# Changing a nanobody's interface with a DUF5615 protein

The target was a DUF5615 domain-containing protein from Acidobacteriota, and the binder was a nanobody.

Target sequence: MRFLLDENFPLGLIRALQSDGLAADHIITLGWRGASDKRIRERLQDAQIVFFTQDDDFLFGETVAAVVVLSRVRQSRTLKERIEIWRKAGRDLAQTSGVERLFELTDEGVLLPWQDAPSRS

Starting design: QVQLVESGGGLVQPGRSLRLSCAASGYTYSPLLMAWYRQAPGKQRELVASILSSGKTKYADSVKGRFTISRDNGKNTVYLQMNSLKPEDTAVYYCNVRWTNYWGQGTQVTVSS

Predicted complex (target, then binder):
């Protein structure tokens, strides 16, 4: 499992996730700033990736093999507060063995999964 | 268990309008992204329109300006208002919760004189 942070996430989140023993990359540090959604989606055909995004518009495109987390954490929170919420979400996802590929992360730090397959019914 | 039920299809003359509905049940929360697809005979299923729970929308180029997707989050229902219908709009229309394998049964729309 490897975390990929969309370009609007703070770079300090990389270090915070790494300090929890979680592998993490960032769009900017990979040199992909301003990369097309198509290029990003090609990378996200790796099911071992967990992609953090704040952009609703990402969901309109084609689905990917990676797990996608749409963050609703408010920009009005301090940087420290936001990093701690995302850091906890990262730890929670690392311990998950479910089949869900799309999560909404609430401002309160709750991961809301969306069902993907009928294996549960 | 998730259920999607489409309605509102029918036979109409070119230039007329139809309104499709899709009721979604079995969700604890409103579905994040709902969509309409269509499939004409012998063709691949194509995305027609989609709508986020926030109200943001996207449309296929072939339907922009003629079709309008909307939703009622209180009822978990999505609508497709289809104006200025053309014969090339003839297809089975399907409702889908995006990023899932949950599909409705489809509703037939036929545009013919």
């Amino acid at each position: 499992m490897r975390f990929l942070l969309d370009e609007n996430f703070p770079l300090g989140l990389i270090r915070a996730l790494q300090s929890d023993g979680l592998a993490a990359d960032h769009i900017i540090t990979l040199g992909w700033r301003g990369a097309s959604d198509k290029r990003i989606r090609e990378r996200l055909q790796d099911a071992q990736i967990v992609f953090f995004t704040q952009d609703d518009d990402f969901l309109f495109g084609e689905t990917v093999a990676a797990v996608v987390v749409l963050s609703r954490v408010r920009q009005s929170r301090t940087l420290k507060e936001r990093i701690e919420i995302w850091r906890k979400a990262g730890r929670d996802l690392a311990q998950t063995s479910g089949v869900e590929r799309l999560f909404e992360l609430t401002d309160e730090g709750v991961l809301l999964p969306w069902q993907d397959a009928p294996s549960r019914s | 268990q998730v259920q999607l039920v489409e309605s509102g299809g029918g036979l109409v003359q070119p230039g007329r309008s139809l309104r499709l509905s899709c009721a979604a049940s079995g969700y604890t929360y409103s579905p994040l992204l709902m969509a309409w697809y269509r499939q004409a005979p012998g063709k691949q299923r194509e995305l027609v329109a989609s709508i986020l729970s926030s109200g943001k929308t996207k449309y296929a180029d072939s339907v922009k300006g003629r079709f309008t997707i909307s939703r009622d989050n209180g009822k978990n229902t999505v609508y497709l208002q289809m104006n200025s219908l053309k014969p090339e709009d003839t297809a089975v229309y399907y409702c889908n919760v995006r990023w899932t394998n949950y599909w409705g049964q489809g509703t037939q729309v036929t545009v013919s004189s």

All structures and outcomes here are predictions about the interface, untested by experiment. Numbering runs sequentially along each chain, without an antibody scheme.

At the start, the binder's Leu33, Ser50, Leu52, Lys56 and Lys58 gathered around target Phe60, on a helix. From CDR3, Trp99 lay against a hydrophobic patch including target Leu59 and Leu102, while Arg98 hydrogen-bonded to the target backbone. CDR1 also reached target Leu112 and Trp114. Each candidate was made from the best design so far, the parent, and compared with it.

## 1. L33G and S53R

Binder Leu33 rested on target Leu59 and Phe60, and Ser53 grazed target Arg72. The modelled interface deteriorated sharply, leaving no reliable pose. Glycine may have removed useful packing, though the two changes were not separated.

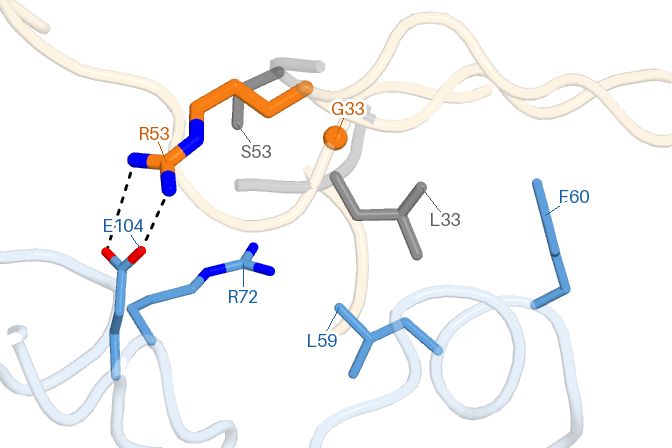
L33G and S53R (old side chains gray, new orange) with target Leu59, Phe60, Arg72 and Glu104 (blue). Dashes in these pictures mark polar contacts in a single prediction; the text follows the consensus of the predictions, so the two can differ.

## 2. P31T and L52F

Binder Pro31 touched target Trp114, while Leu52 met target Asp56, Leu59 and Phe60. The pair was predicted to diminish binding greatly, and the nanobody could not be placed with confidence. A looser CDR1 or crowding at the helix could be responsible.

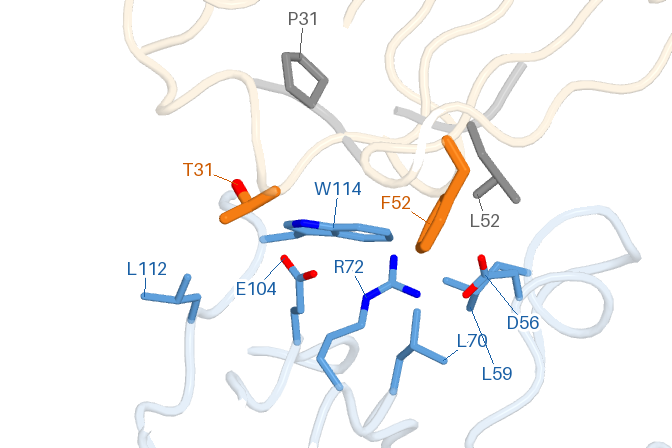
P31T and L52F with target Asp56, Leu59 and Trp114.

## 3. S30F and K56Y

Binder Ser30 brushed target Trp114, and Lys56 lay against target Phe60. The modelled interface became far poorer, with no dependable pose. There may have been too little room for one or both rings.

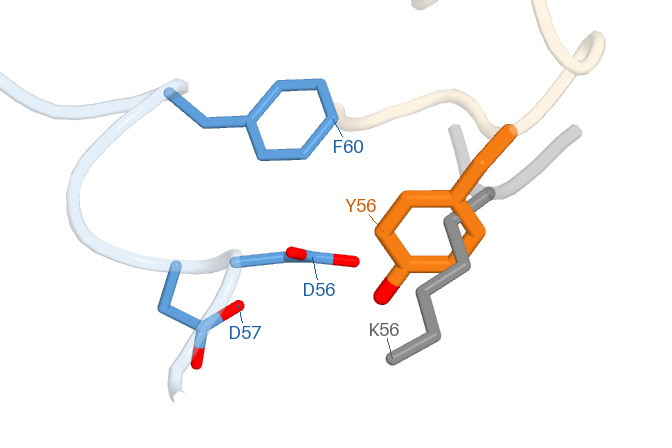
K56Y with target Asp56, Asp57 and Phe60.

## 4. Y102F

In CDR3, Tyr102 hydrogen-bonded to the backbone of target Ala117. Predicted binding was essentially unchanged, and the parent stayed. Phenylalanine packed against Ala117, and binder Lys56 gained a salt bridge to target Asp56. The hydroxyl appeared dispensable.

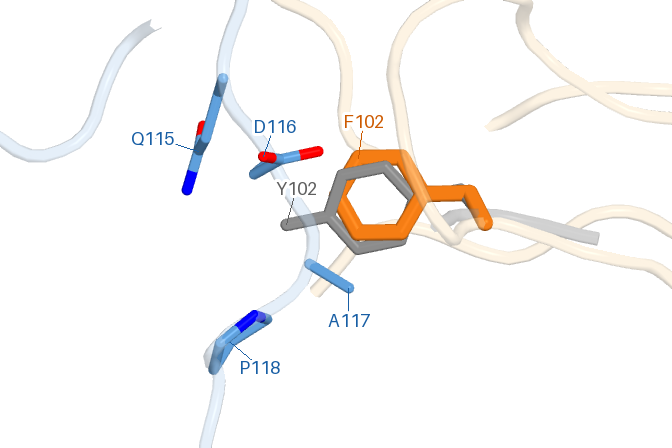
Y102F with target Asp116, Ala117 and Pro118.

## 5. Y29I and K58R

Binder Tyr29 leaned on target Leu112, and Lys58 on target Phe60. This candidate was predicted to bind far more weakly. Its pose was too uncertain to show which change mattered.

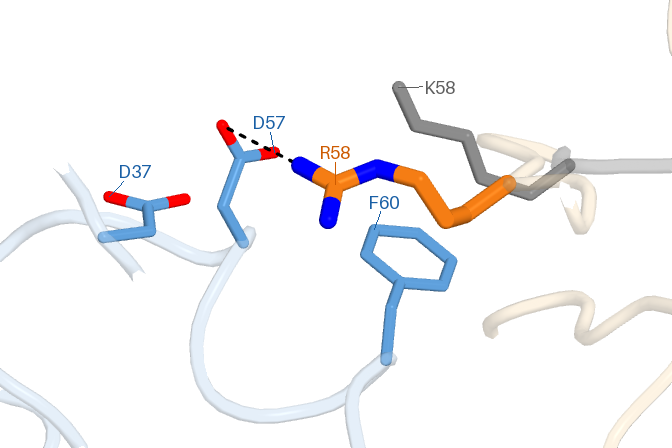
K58R with target Asp37, Asp57 and Phe60.

## 6. L33E

This change replaced only binder Leu33, which covered target Leu59 and Phe60. The modelled interface deteriorated severely, and no convincing pose remained. A carboxylate against two nonpolar side chains would probably lose water without gaining a partner.

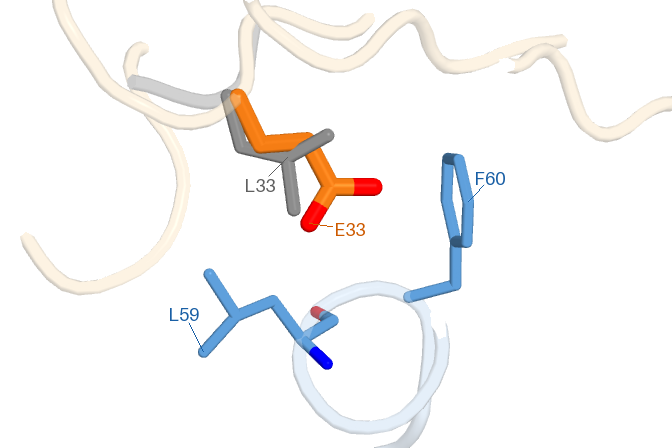
L33E overlaid on the parent's pose, with target Leu59 and Phe60.

## 7. N101D

Asn101 in CDR3 had no consistent contact with the target. The modelled interface improved, and this candidate became the parent. Aspartate made no lasting contact either, and binder Tyr102 lost its hydrogen bond to target Ala117, so the contacts did not explain the gain.

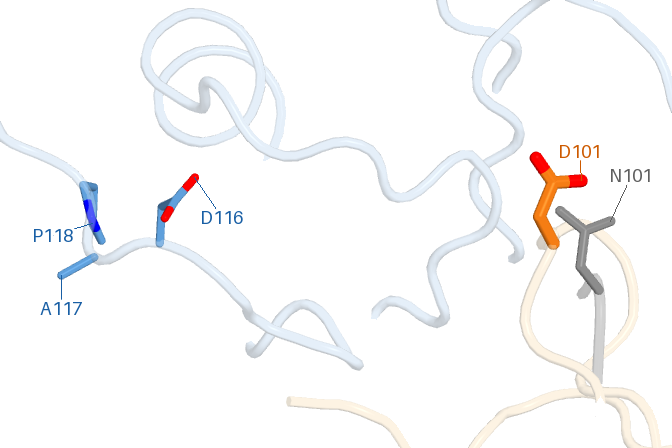
N101D with target Asp116, Ala117 and Pro118.

## 8. Y29R

Binder Tyr29 still sat against target Leu112. Arginine was predicted to diminish binding. It kept that contact and added a salt bridge to target Glu104, packing against Trp114 and a hydrogen bond to the Pro113 backbone. However, the nanobody shifted, and its Leu32 traded target Glu104 for Trp114. The rearrangement may have cost more than the new bonds supplied.

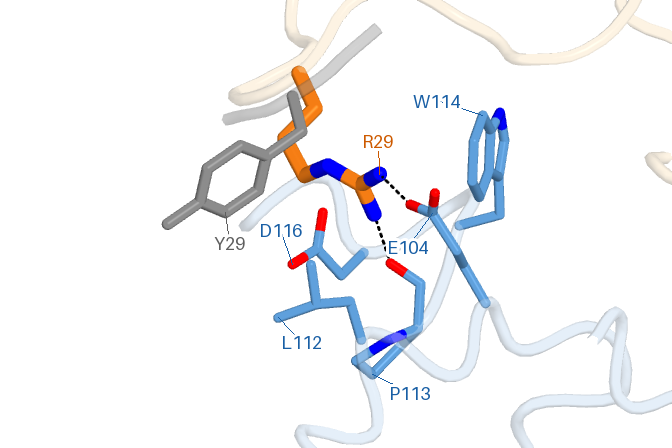
Y29R with target Glu104, Leu112, Pro113 and Trp114.

## 9. L32M and K56V

In this parent, Leu32 touched target Leu59, Leu70, Leu102 and Glu104, while binder Lys56 paired with target Asp57 and lay on Phe60. The modelled interface deteriorated markedly. Methionine reached target Trp114 but left Leu59 and Leu70. Valine kept only Phe60, although binder Lys58 took over the salt bridge. Lost packing against the leucines was a plausible cause, but either change could have contributed.

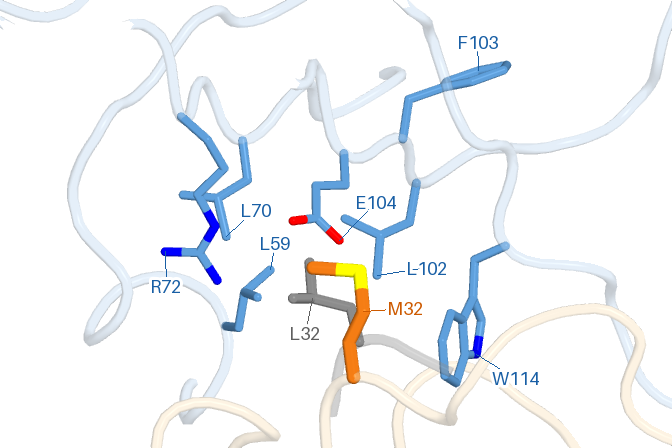
L32M with target Leu59, Leu70, Leu102 and Trp114.

## 10. Y27I and W99L

Binder Tyr27 now had no regular partner. Trp99 contacted target Phe58, Leu59, Thr63, Val64, Val68 and Leu102, and hydrogen-bonded to the Leu59 backbone. Predicted binding fell steeply, with no trustworthy pose. Leucine may have been a poor substitute for a flat aromatic face, though its effect was not isolated.

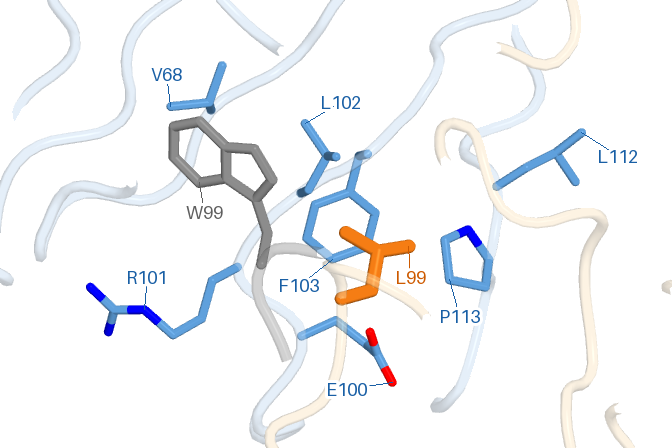
W99L overlaid on the parent's pose, with target Val68, Arg101 and Leu102.

## 11. Y29M

Methionine replaced the ring of binder Tyr29 beside target Leu112. The change was predicted to diminish binding greatly. Methionine only skimmed target Pro113, the pose moved, and binder Leu32 left target Leu70 and Glu104 for Trp114. As with arginine, this suggested that tyrosine helped to position CDR1.

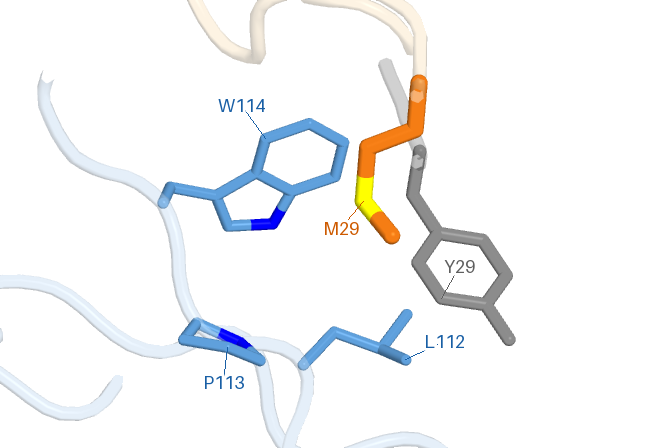
Y29M with target Leu112, Pro113 and Trp114.

## 12. K56D and W99F

Binder Lys56 engaged target Asp57 and Phe60, while Trp99 covered the patch around target Leu59 and Leu102. The modelled interface deteriorated badly and had no clear pose. Aspartate could have turned a salt bridge into repulsion, but this pair alone could not establish that.

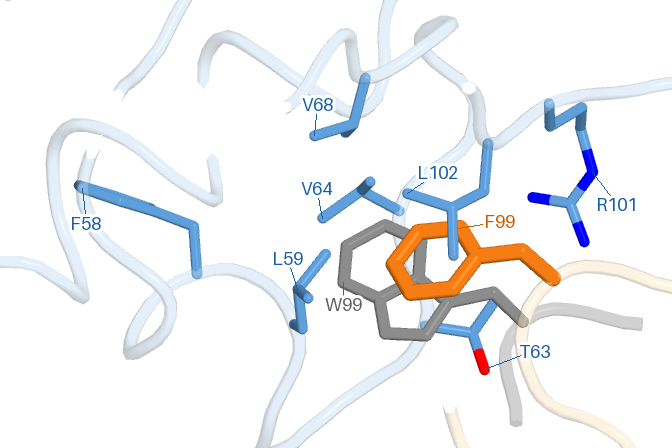
W99F with target Leu59, Thr63, Val68 and Leu102.

## 13. T100Y

Binder Thr100 made only glancing contact with target Glu100. Predicted binding dropped a long way. Tyrosine packed against target Glu100 and Trp114 and hydrogen-bonded to the backbone of Arg101 and Leu102. Yet the nanobody moved and its Leu32 lost target Leu70, so accommodating the ring probably disturbed the existing fit.

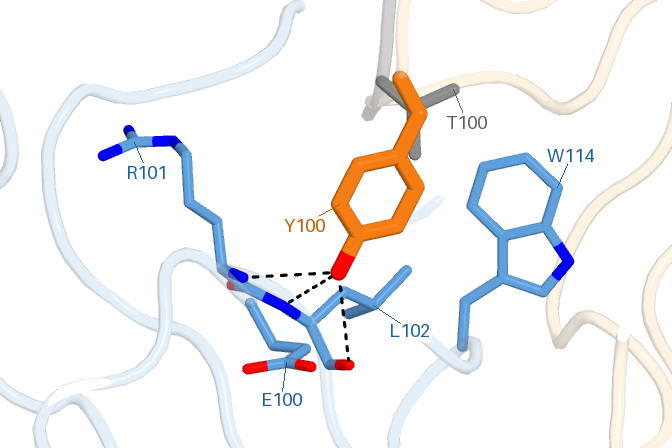
T100Y with target Glu100, Arg101, Leu102 and Trp114.

## 14. L33I and W99F

Binder Leu33 lay on target Leu59 and Phe60, and Trp99 occupied the adjoining patch, bonded to the Leu59 backbone. Together the changes improved the modelled interface, and both were carried forward.

Isoleucine preserved leucine's contacts. Phenylalanine covered less of the target, keeping Leu59, Thr63 and Leu102, and made a backbone hydrogen bond to target Arg101. Binder Arg98 now bonded to the Leu59 backbone, perhaps compensating for the lost indole. Neither change could be credited alone, but the tolerance of phenylalanine pointed to K56D as the likelier problem in candidate 12.

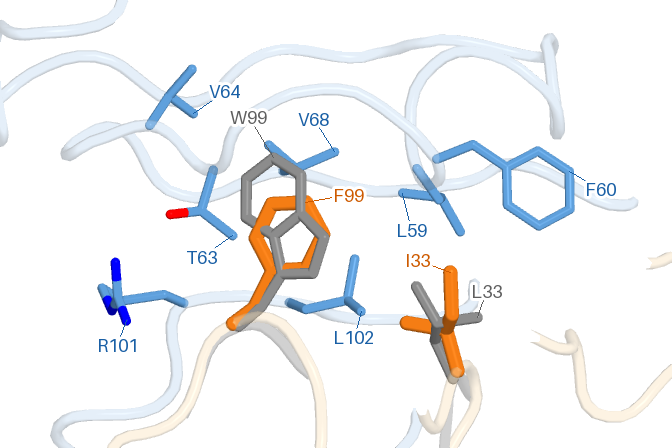
L33I and W99F with target Leu59, Phe60, Thr63, Arg101 and Leu102.

## 15. T57P

Thr57 in CDR2 lightly touched target Phe60. Proline was predicted to diminish binding severely. The contact remained marginal, but the pose shifted. Proline restricts the backbone and removes an amide hydrogen, which may have distorted the segment carrying binder Lys56 and Lys58.

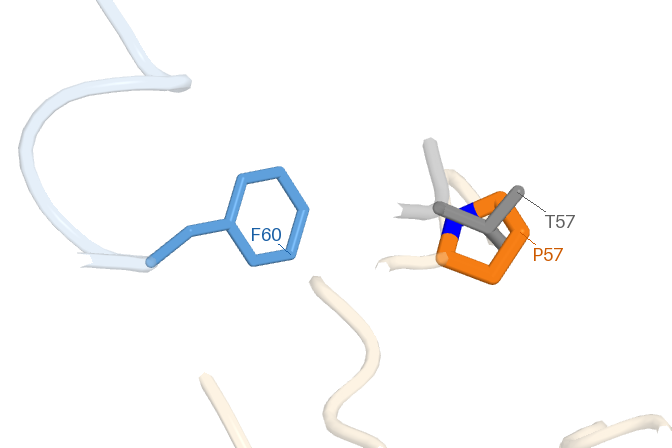
T57P with target Phe60.

## 16. I33Q

Binder Ile33 nestled against target Leu59 and Phe60. With glutamine, the modelled interface deteriorated drastically and the placement became uncertain. Taken with glutamate, this suggested that even an uncharged polar group was unsuited to this spot.

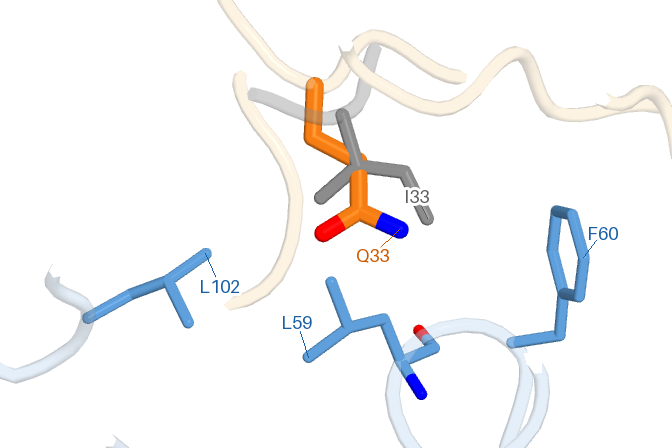
I33Q overlaid on the parent's pose, with target Leu59, Phe60 and Leu102.

## 17. K58L and T100W

Binder Lys58 flanked target Phe60, and Thr100 just reached target Arg101. Much weaker binding was predicted, without a credible pose. Bulk at binder position 100 was again a suspect, although losing the lysine may also have mattered.

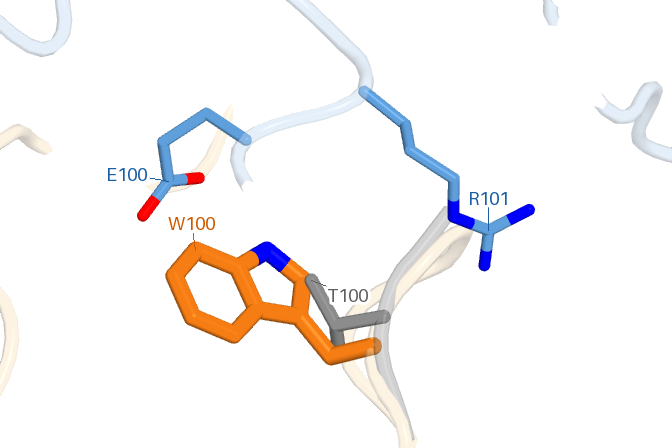
T100W overlaid on the parent's pose, with target Glu100 and Arg101.

## 18. L32Y and L52E

Binder Leu32 sat among target Leu59, Leu70, Leu102 and Glu104, and Leu52 against target Asp56, Leu59 and Phe60. The modelled interface worsened greatly, yielding no reliable placement. Tyrosine may have crowded the leucines, or glutamate may have been repelled by Asp56.

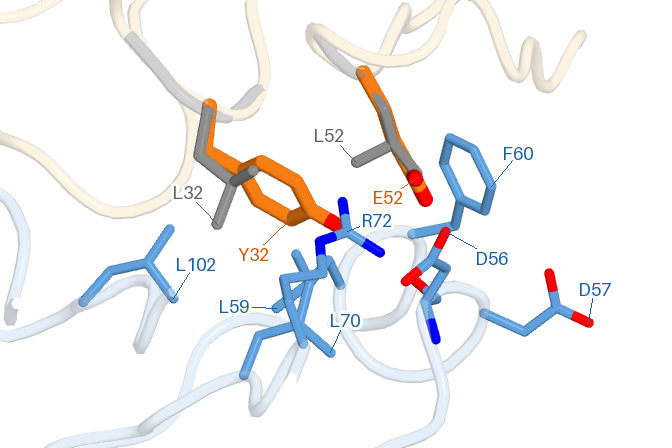
L32Y and L52E overlaid on the parent's pose, with target Asp56, Leu59, Phe60 and Leu70.

## 19. Y27T and S53R

Neither Tyr27 nor Ser53 of the parent touched the target consistently. The pair was predicted to boost binding and was kept. Arginine formed a salt bridge with target Glu104, while threonine only brushed target Asp116. The bridge was an attractive explanation, though S53R was never tested alone. The result also made L33G the likelier liability in candidate 1.

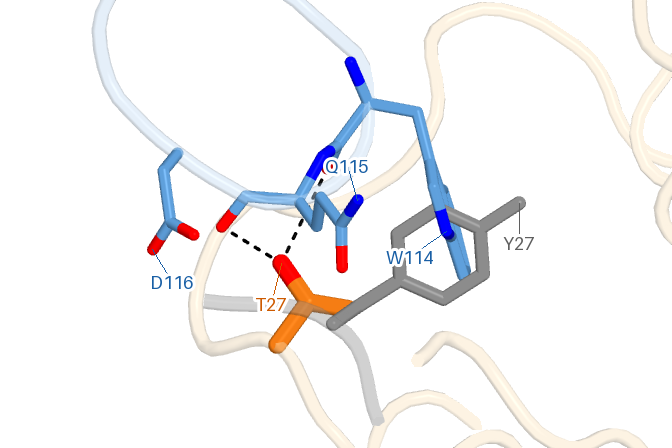
Y27T with target Trp114, Gln115 and Asp116.

## The resulting design and the target's preferences

Candidate 19 was the best overall, carrying Y27T, L33I, S53R, W99F and N101D. Its interface was confidently predicted and far better than the starting model's.

Final sequence: QVQLVESGGGLVQPGRSLRLSCAASGTTYSPLIMAWYRQAPGKQRELVASILRSGKTKYADSVKGRFTISRDNGKNTVYLQMNSLKPEDTAVYYCNVRFTDYWGQGTQVTVSS

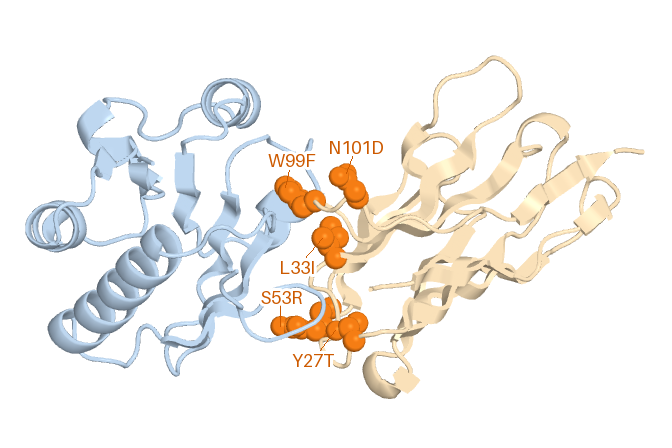
The final complex, with the target pale blue, the binder pale orange and side chains that differ from the start as orange spheres.

The predictions favored a hydrophobic grip on target Leu59 and Phe60, extending to Leu70 and Leu102. The binder supplied it with aliphatic side chains at positions 32, 33 and 52 and an aromatic ring at 99, where phenylalanine served well alongside Ile33. Binder Tyr29 was preferred against target Leu112 and Pro113, while Ser50 and Lys58 bordered target Phe60.

Around that core, the models favored basic binder residues: Arg53 facing target Glu104, Lys56 facing target Asp57, and Arg98 bonding to the target backbone from Leu59 to Gly61. They also preferred aspartate at binder position 101, for no evident reason.

The predictions argued against polar residues at binder position 33, proline at 57, large rings at 100 and replacing Tyr29. Less directly, they disfavored acidic residues at 52 and 56. Added contacts did not help predicted binding when the pose shifted and binder Leu32 lost part of its packing.